Researcher: Which surface of the target does this nanobody cover? The target is a bacterial DUF2316 family protein.

Target sequence: MSLNKEQRRITAEELQAHFEASTLSVQMIAEKLNVTTEDVEKVLAMTAPLGIFSHQLQRFIHLVWDVRDVINDNIKGNGQTPEPYTYLKGEKEDYWFLR

Starting binder: QWQLVESGGGLVQAGGSLRLSCTASGRTLSSSLIGWYRQTAGNEREWVAFINRSGYKIYADSVKGRFTISRDNAKNTVYLQMNSLKPEDTAVYYCARFDFRYGRGGFKRYWGQGTPVTVSS

Here is the predicted structure of the unmutated complex.
């Protein structure tokens, strides 16, 4: 369900590199997803909330995919191809099935 | 060519302060996303903070309010000002940059050699 500590670190590095390659600001991502800038910052750092099975954790996991998709869409819209992620692959549904 | 060098580590009492520096030879840091990480023996590296090319800064919860990342373009240096240090901040501190590996998948990671910080109680 959740990534281990090393997998979260690698995912954060990849998200940050994709974010840097985009033309987005944290504010733009937050507005597009109707979340706070702090929420977006938590995703970029892969800082999950406490409690493995809380509603907060589930919302965070969904937000990770949403942030990835917003960034990747921006990169594609600029005529570039996003690099593949090591662990953040597939769709949100795949994780829920393994639960 | 692209090399990152950390400095400024040392031994300090709890409650004290240190300022770490990250420099690069042959390239400017002003156009770069730079991150600070730390690592204790037997553990994975832990992200601490980053600064992007526009100056946007993000901090790990464990250091927010105590650490400040900054960039001095004239000195081609990124700093990590560490205040109110605690024994749990004891680690080797690294600066890092990550670039895409266009046409090869993934991205390339540039790490410095690290600067040790010890915070005594």
């Amino acid at each position: 369900m959740s990534l281990n500590k090393e997998q979260r670190r690698i995912t954060a590095e990849e998200l940050q590199a994709h974010f840097e390659a985009s033309t987005l600001s944290v504010q733009m991502i937050a507005e597009k997803l109707n979340v706070t800038t702090e929420d977006v910052e938590k995703v970029l750092a892969m800082t999950a909330p406490l409690g493995i099975f809380s509603h907060q954790l589930q919302r965070f996991i969904h937000l990770v995919w949403d942030v990835r998709d917003v960034i990747n869409d921006n990169i594609k819209g600029n005529g570039q191809t996003p690099e593949p992620y090591t662990y953040l692959k597939g769709e949100k549904e795949d994780y829920w099935f393994l639960r | 060519q692209w090399q990152l060098v950390e400095s400024g580590g040392g031994l300090v009492q709890a409650g004290g302060s240190l300022r770490l520096s990250c420099t690069a030879s042959g390239r400017t840091l002003s156009s770069s996303l730079i991150g600070w990480y730390r690592q204790t023996a037997g553990n994975e590296r832990e992200w601490v903070a980053f600064i992007n090319r526009s100056g946007y800064k993000i901090y790990a919860d464990s250091v927010k309010g105590r650490f400040t990342i900054s960039r001095d373009n004239a000195k081609n240096t990124v700093y990590l000002q560490m205040n109110s240090l605690k024994p749990e901040d004891t680690a080797v501190y690294y600066c890092a940059r990550f670039d895409f590996r266009y046409g090869r998948g993934g991205f390339k990671r540039y790490w410095g050699q690290g600067t040790p910080v010890t915070v005594s109680s």

Modeller: It covers a mostly helical face, where glutamates surround small nonpolar patches, and an adjoining loop. All structures and outcomes here are predictions from assessing modelled interfaces, not measurements. Numbering is sequential along each chain, not by an antibody scheme. Each step edits the parent sequence, meaning the best binder so far.

Researcher: The first step pairs N52Q with F100L. In CDR2, Asn52 grazes target Phe19 and Glu20; in CDR3, Phe100 covers target Ala17, His18, Ala21 and Glu83. What happens?

Modeller: The pair ranks about the same, so the parent sequence stays. Gln52 settles against target Phe19, while Leu100 lacks the Ala21 contact.

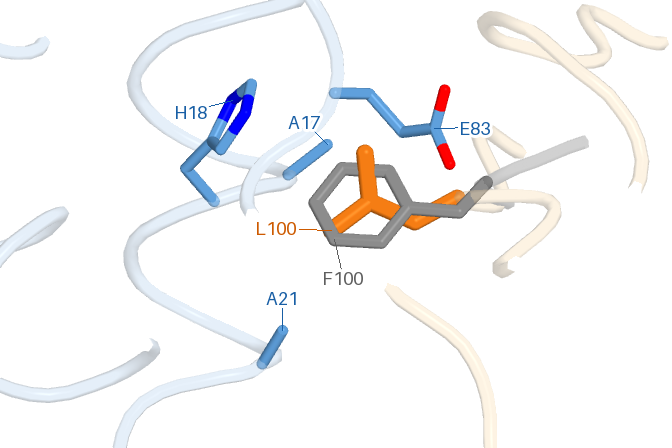
F100L, with the old side chain gray, the new one orange, and target Ala17, His18, Ala21 and Glu83 blue. In every panel, a dashed line is a polar contact in that particular model; the text follows the consensus of the predictions, so the two can differ.

Researcher: And F100L alone, on that same patch?

Modeller: It ranks better and becomes the parent sequence. Leu100 keeps the ring's partners, and binder Phe107 gains target His18 and Glu83. Leucine's smaller size may help the loop settle, a benefit N52Q apparently offsets.

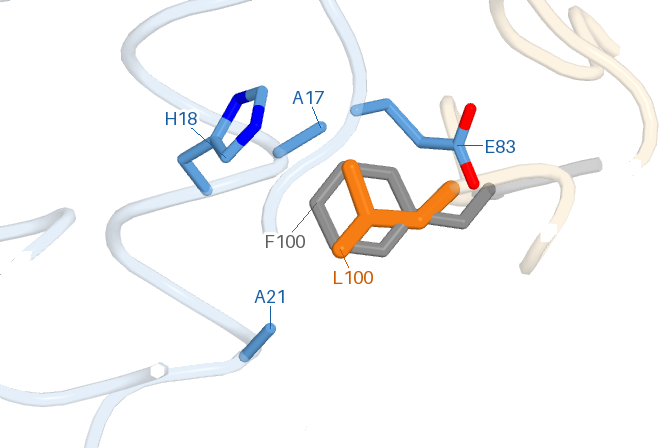
F100L beside target Ala17, His18, Ala21 and Glu83.

Researcher: What about G106R, where the CDR3 glycine brushes target Glu83?

Modeller: That ranks worse. Arg106 finds no lasting partner despite the nearby acid, and binder Phe107 loses target His18 and Glu83. A side chain here may distort the loop.

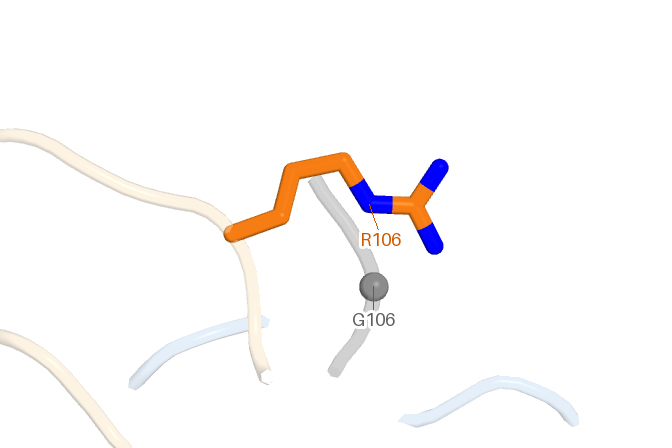
G106R, with the old binder overlaid on the new pose.

Researcher: Next come Y56L and L100I. In CDR2, Tyr56 touches target Val26 and hydrogen-bonds to Glu41, while Leu100 covers the target's Ala17 patch.

Modeller: Together they rank far worse, with no reliable placement of the binder. This step cannot separate their effects.

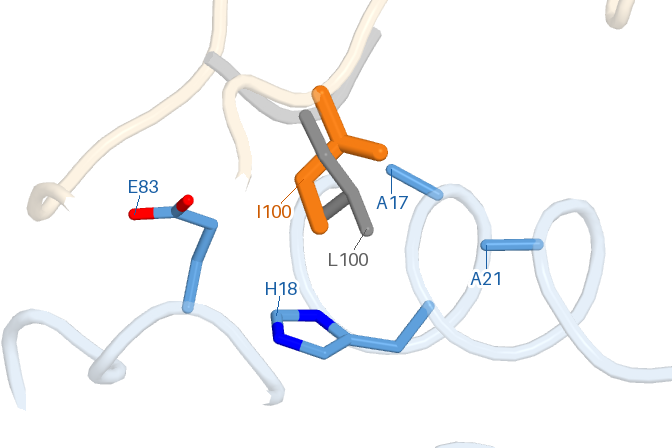
L100I beside target Ala17, His18, Ala21 and Glu83.

Researcher: How do I58K and G105D fare? Ile58 in CDR2 rests against target Glu41, and Gly105 in CDR3 skims target Glu83.

Modeller: They rank far worse. The modelled arrangement is too uncertain for contacts to explain why.

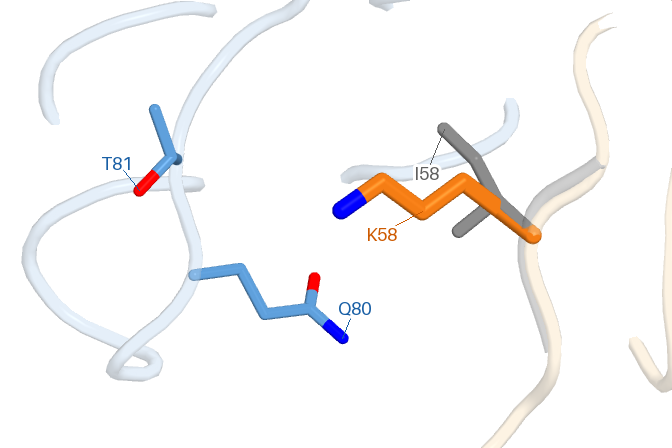
I58K in an overlay of the binders, with target Gln80 and Thr81.

Researcher: And L33R? This CDR1 leucine lies against target Gln16 and Glu20, with a backbone hydrogen bond to the latter.

Modeller: The design ranks far worse and has no dependable pose. Arginine might seem suited to glutamate, but the site probably needs compact nonpolar packing against those side chains' carbon stems.

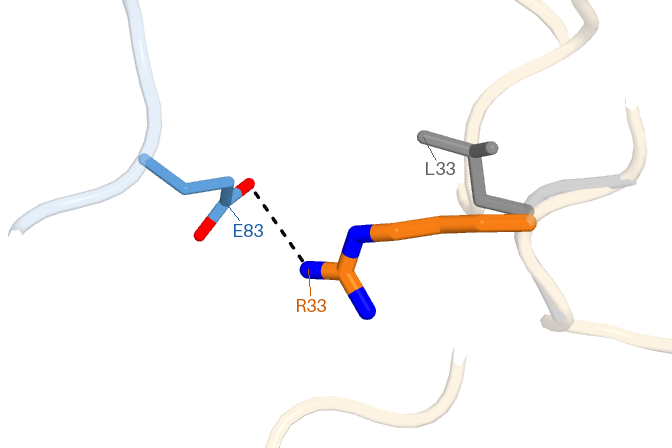
L33R in an overlay of the binders, with target Glu83.

Researcher: What does G106Q do at the glycine bordering target Glu83?

Modeller: It ranks worse. Like arginine, glutamine makes no stable target contact, suggesting that glycine's small size or backbone freedom matters here.

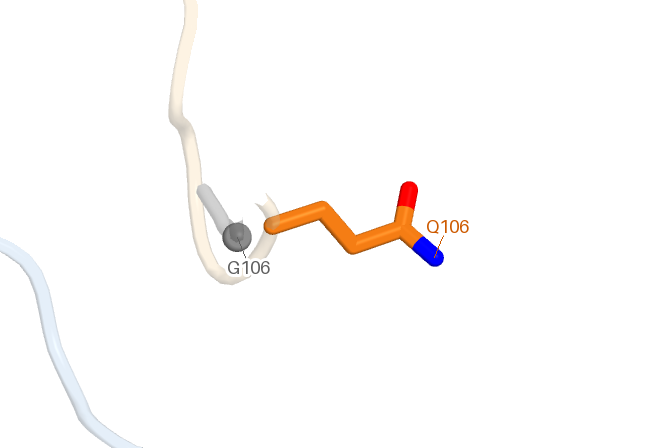
G106Q in close-up.

Researcher: L100N changes the leucine over target Ala17, His18, Ala21 and Glu83. With what result?

Modeller: It ranks far worse, leaving the binder's position uncertain. Asparagine is close to leucine in size, but its amide probably pays for shedding water against alanine methyl groups that offer no hydrogen bonds.

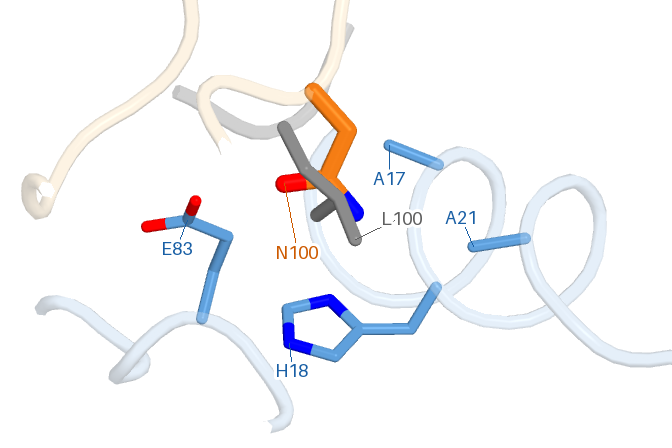
L100N beside target Ala17, His18, Ala21 and Glu83.

Researcher: What about F98L, where the CDR3 ring leans on target Glu13?

Modeller: This edit ranks worse. Leu98 still touches Glu13, and binder Tyr37 gains a hydrogen bond there, but binder Leu33 loses its backbone bond to target Glu20. The larger ring may help set the binder's angle.

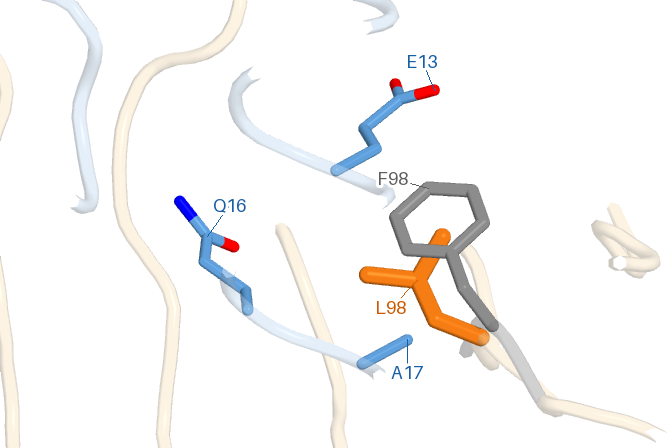
F98L beside target Glu13, Gln16 and Ala17.

Researcher: Then G103H with R109N, both in CDR3? Gly103 makes a backbone hydrogen bond to target Glu83, and Arg109 forms salt bridges with target Glu13 and Glu14.

Modeller: The combination ranks far worse, without a trustworthy pose. Lost charge pairing, a crowded loop or both could be responsible.

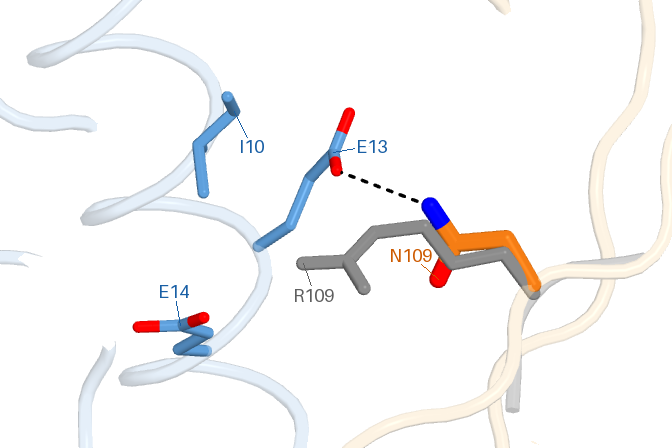
R109N beside target Ile10, Glu13 and Glu14.

Researcher: How does I58K fare alone, replacing the isoleucine against target Glu41?

Modeller: It ranks far worse even without G105D, and the pose is again unresolved. The position probably depends on nonpolar packing that an opposite charge cannot replace.

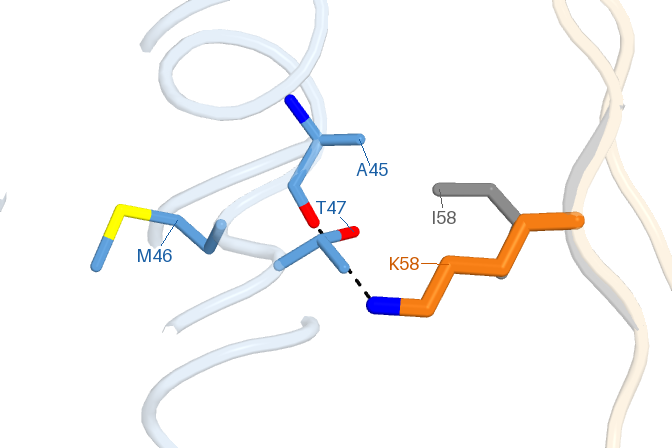
I58K in an overlay of the binders, with target Ala45, Met46 and Thr47.

Researcher: Next are F50S and Y102H. Phe50 in CDR2 contacts target Gln16 and Leu44, and Tyr102 in CDR3 has a backbone hydrogen bond to target Glu83.

Modeller: These rank worse. His102 keeps that bond and Ser50 hydrogen-bonds to target Gln16, but the Leu44 contact goes, as does binder Leu33's bond to target Glu20. Lost aromatic packing is plausible, though neither edit is isolated.

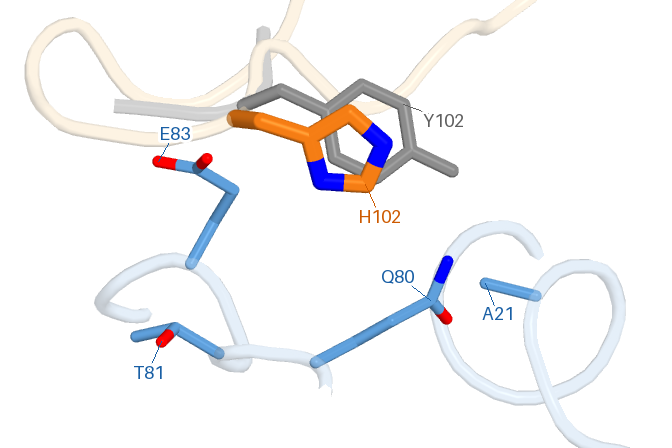
Y102H beside target Ala21, Gln80, Thr81 and Glu83.

Researcher: And L33R with F107D? Leu33 meets target Gln16 and Glu20, while Phe107 in CDR3 spans target Glu14, Ala17, His18 and Glu83.

Modeller: That design ranks far worse, with no credible placement. Aspartate could repel the target's glutamates, but L33R alone already gives this outcome.

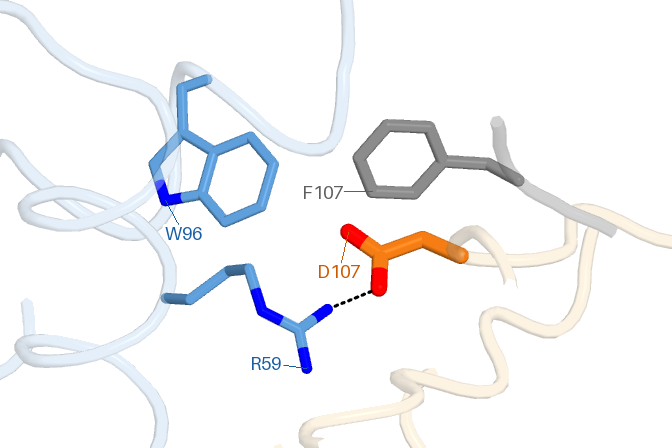
F107D in an overlay of the binders, with target Arg59 and Trp96.

Researcher: F107Y adds a hydroxyl to that same ring. What follows?

Modeller: It ranks far worse. Tyr107 hydrogen-bonds to target Glu13 but retains only Glu14 of its former partners, and binder Leu33 loses its bond to target Glu20. Accommodating the hydroxyl may pull the ring off its patch.

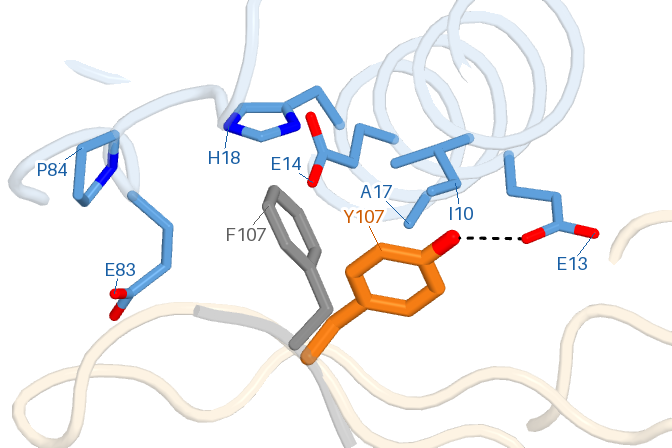
F107Y among target residues including Glu13, Glu14, Ala17 and His18.

Researcher: What of I58T and G103A? Ile58 sits against target Glu41, and Gly103 has its backbone bond to target Glu83.

Modeller: The pair ranks far worse, and its contacts cannot be read reliably. Threonine may pack less well, or alanine may restrict the loop.

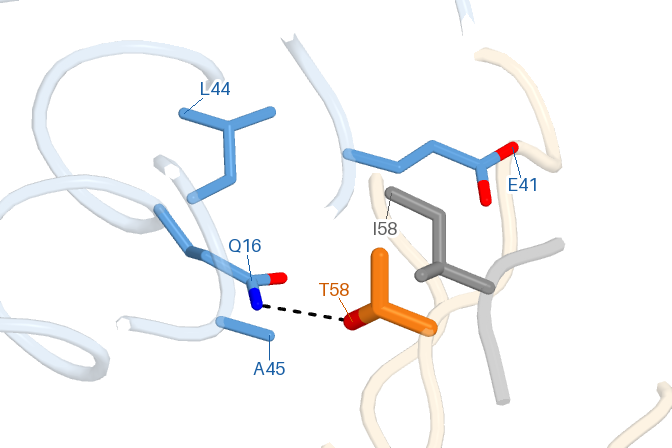
I58T beside target Gln16, Glu41, Leu44 and Ala45.

Researcher: And Y56L alone, at the tyrosine touching target Val26 and Glu41?

Modeller: This ranks far worse. Leu56 keeps Val26 but loses both packing and hydrogen bonding with Glu41, and binder Arg109 loses its bridge to target Glu14. Tyrosine's ring and hydroxyl probably both contribute. The earlier pairing therefore says little about L100I.

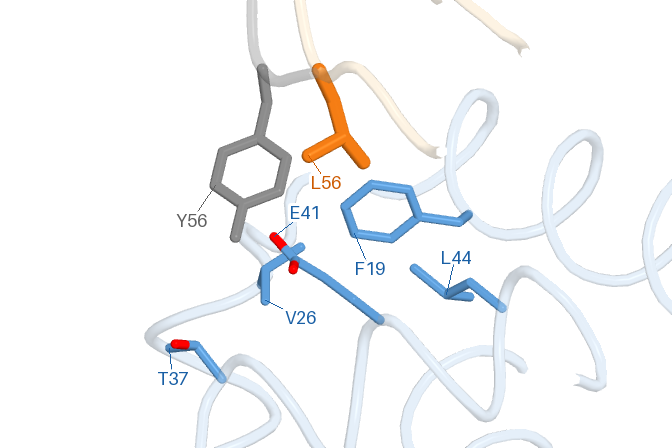
Y56L among target residues including Val26, Glu41 and Leu44.

Researcher: How about G105A with R109G? Gly105 lightly touches target Glu83, and Arg109 pairs with target Glu13 and Glu14.

Modeller: They rank far worse, with no settled pose. Both steps removing Arg109 share this outcome, which points to its salt bridges, although each also replaces a glycine.

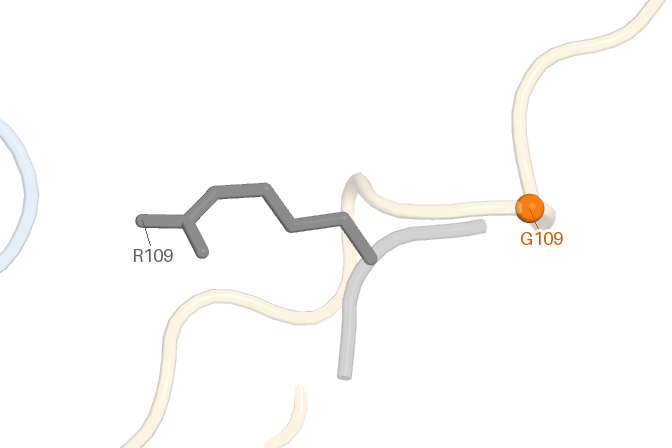
R109G, with the old binder overlaid on the new pose.

Researcher: Then D99E and F107I? Asp99 in CDR3 sits near the like charge of target Glu20, and Phe107 covers target Glu14, Ala17, His18 and Glu83.

Modeller: The pair ranks better, and both edits enter the parent sequence. Glu99 just grazes target Ala17, while Ile107 lies against target Glu13, Glu14 and Ala17. Binder Leu33 gains target Phe19, and binder Glu44 forms a salt bridge with target Arg9. Eased repulsion, a closer aliphatic fit or both may explain it.

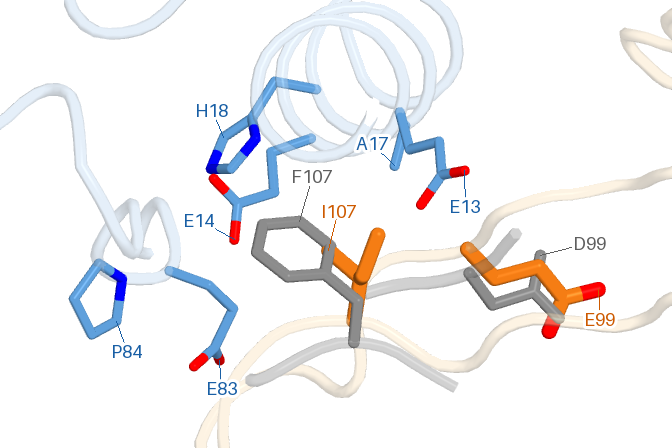
F107I and D99E with target residues including Glu13, Glu14 and Ala17.

Researcher: What about L100Y with I107Y? Leu100 covers target Ala17, His18, Ala21 and Glu83, and Ile107 meets target Glu13, Glu14 and Ala17.

Modeller: That ranks worse. Tyr100 adds hydrogen bonds to target His18 and the Glu83 backbone, but Tyr107 keeps only Glu14, and the recent gains at target Phe19 and Arg9 disappear. The bulkier rings may shift the binder, though their separate effects are unclear.

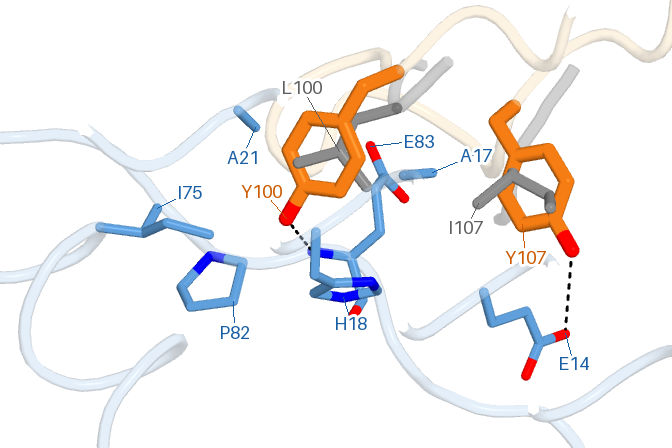
L100Y and I107Y with target residues including Glu14, Ala17, His18 and Glu83.

Researcher: Which design is best overall?

Modeller: The one carrying D99E, F100L and F107I ranks far better than the start, with moderate confidence in its predicted interface.

Final binder: QWQLVESGGGLVQAGGSLRLSCTASGRTLSSSLIGWYRQTAGNEREWVAFINRSGYKIYADSVKGRFTISRDNAKNTVYLQMNSLKPEDTAVYYCARFELRYGRGGIKRYWGQGTPVTVSS

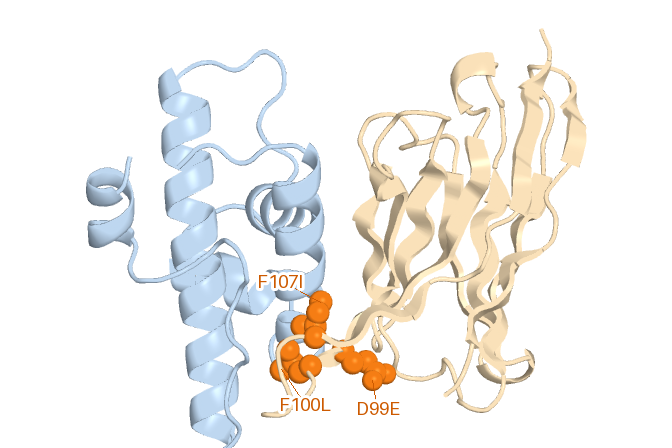
The final complex, with the target pale blue, the binder pale orange and the side chains changed by D99E, F100L and F107I as orange spheres.

Researcher: So what does this target want from a binder?

Modeller: The predictions favor medium-sized nonpolar side chains around target Ala17: binder Leu100, and Ile107 in combination with Glu99. They also favor keeping the binder's aliphatic Leu33 against target Phe19 and Glu20, Ile58 and hydrogen-bonding Tyr56 against target Glu41, and aromatic Phe98 against target Glu13. Binder Gly106 is best left small. Support for the binder's aromatic Phe50, flexible Gly103 and positive Arg109 rests only on paired edits.

They disfavor positive charges at binder positions 33 and 58, asparagine at 100 and tyrosine at 107. Acidic as this surface is, the predictions favor preserving close packing over trading it for another charge or hydrogen bond.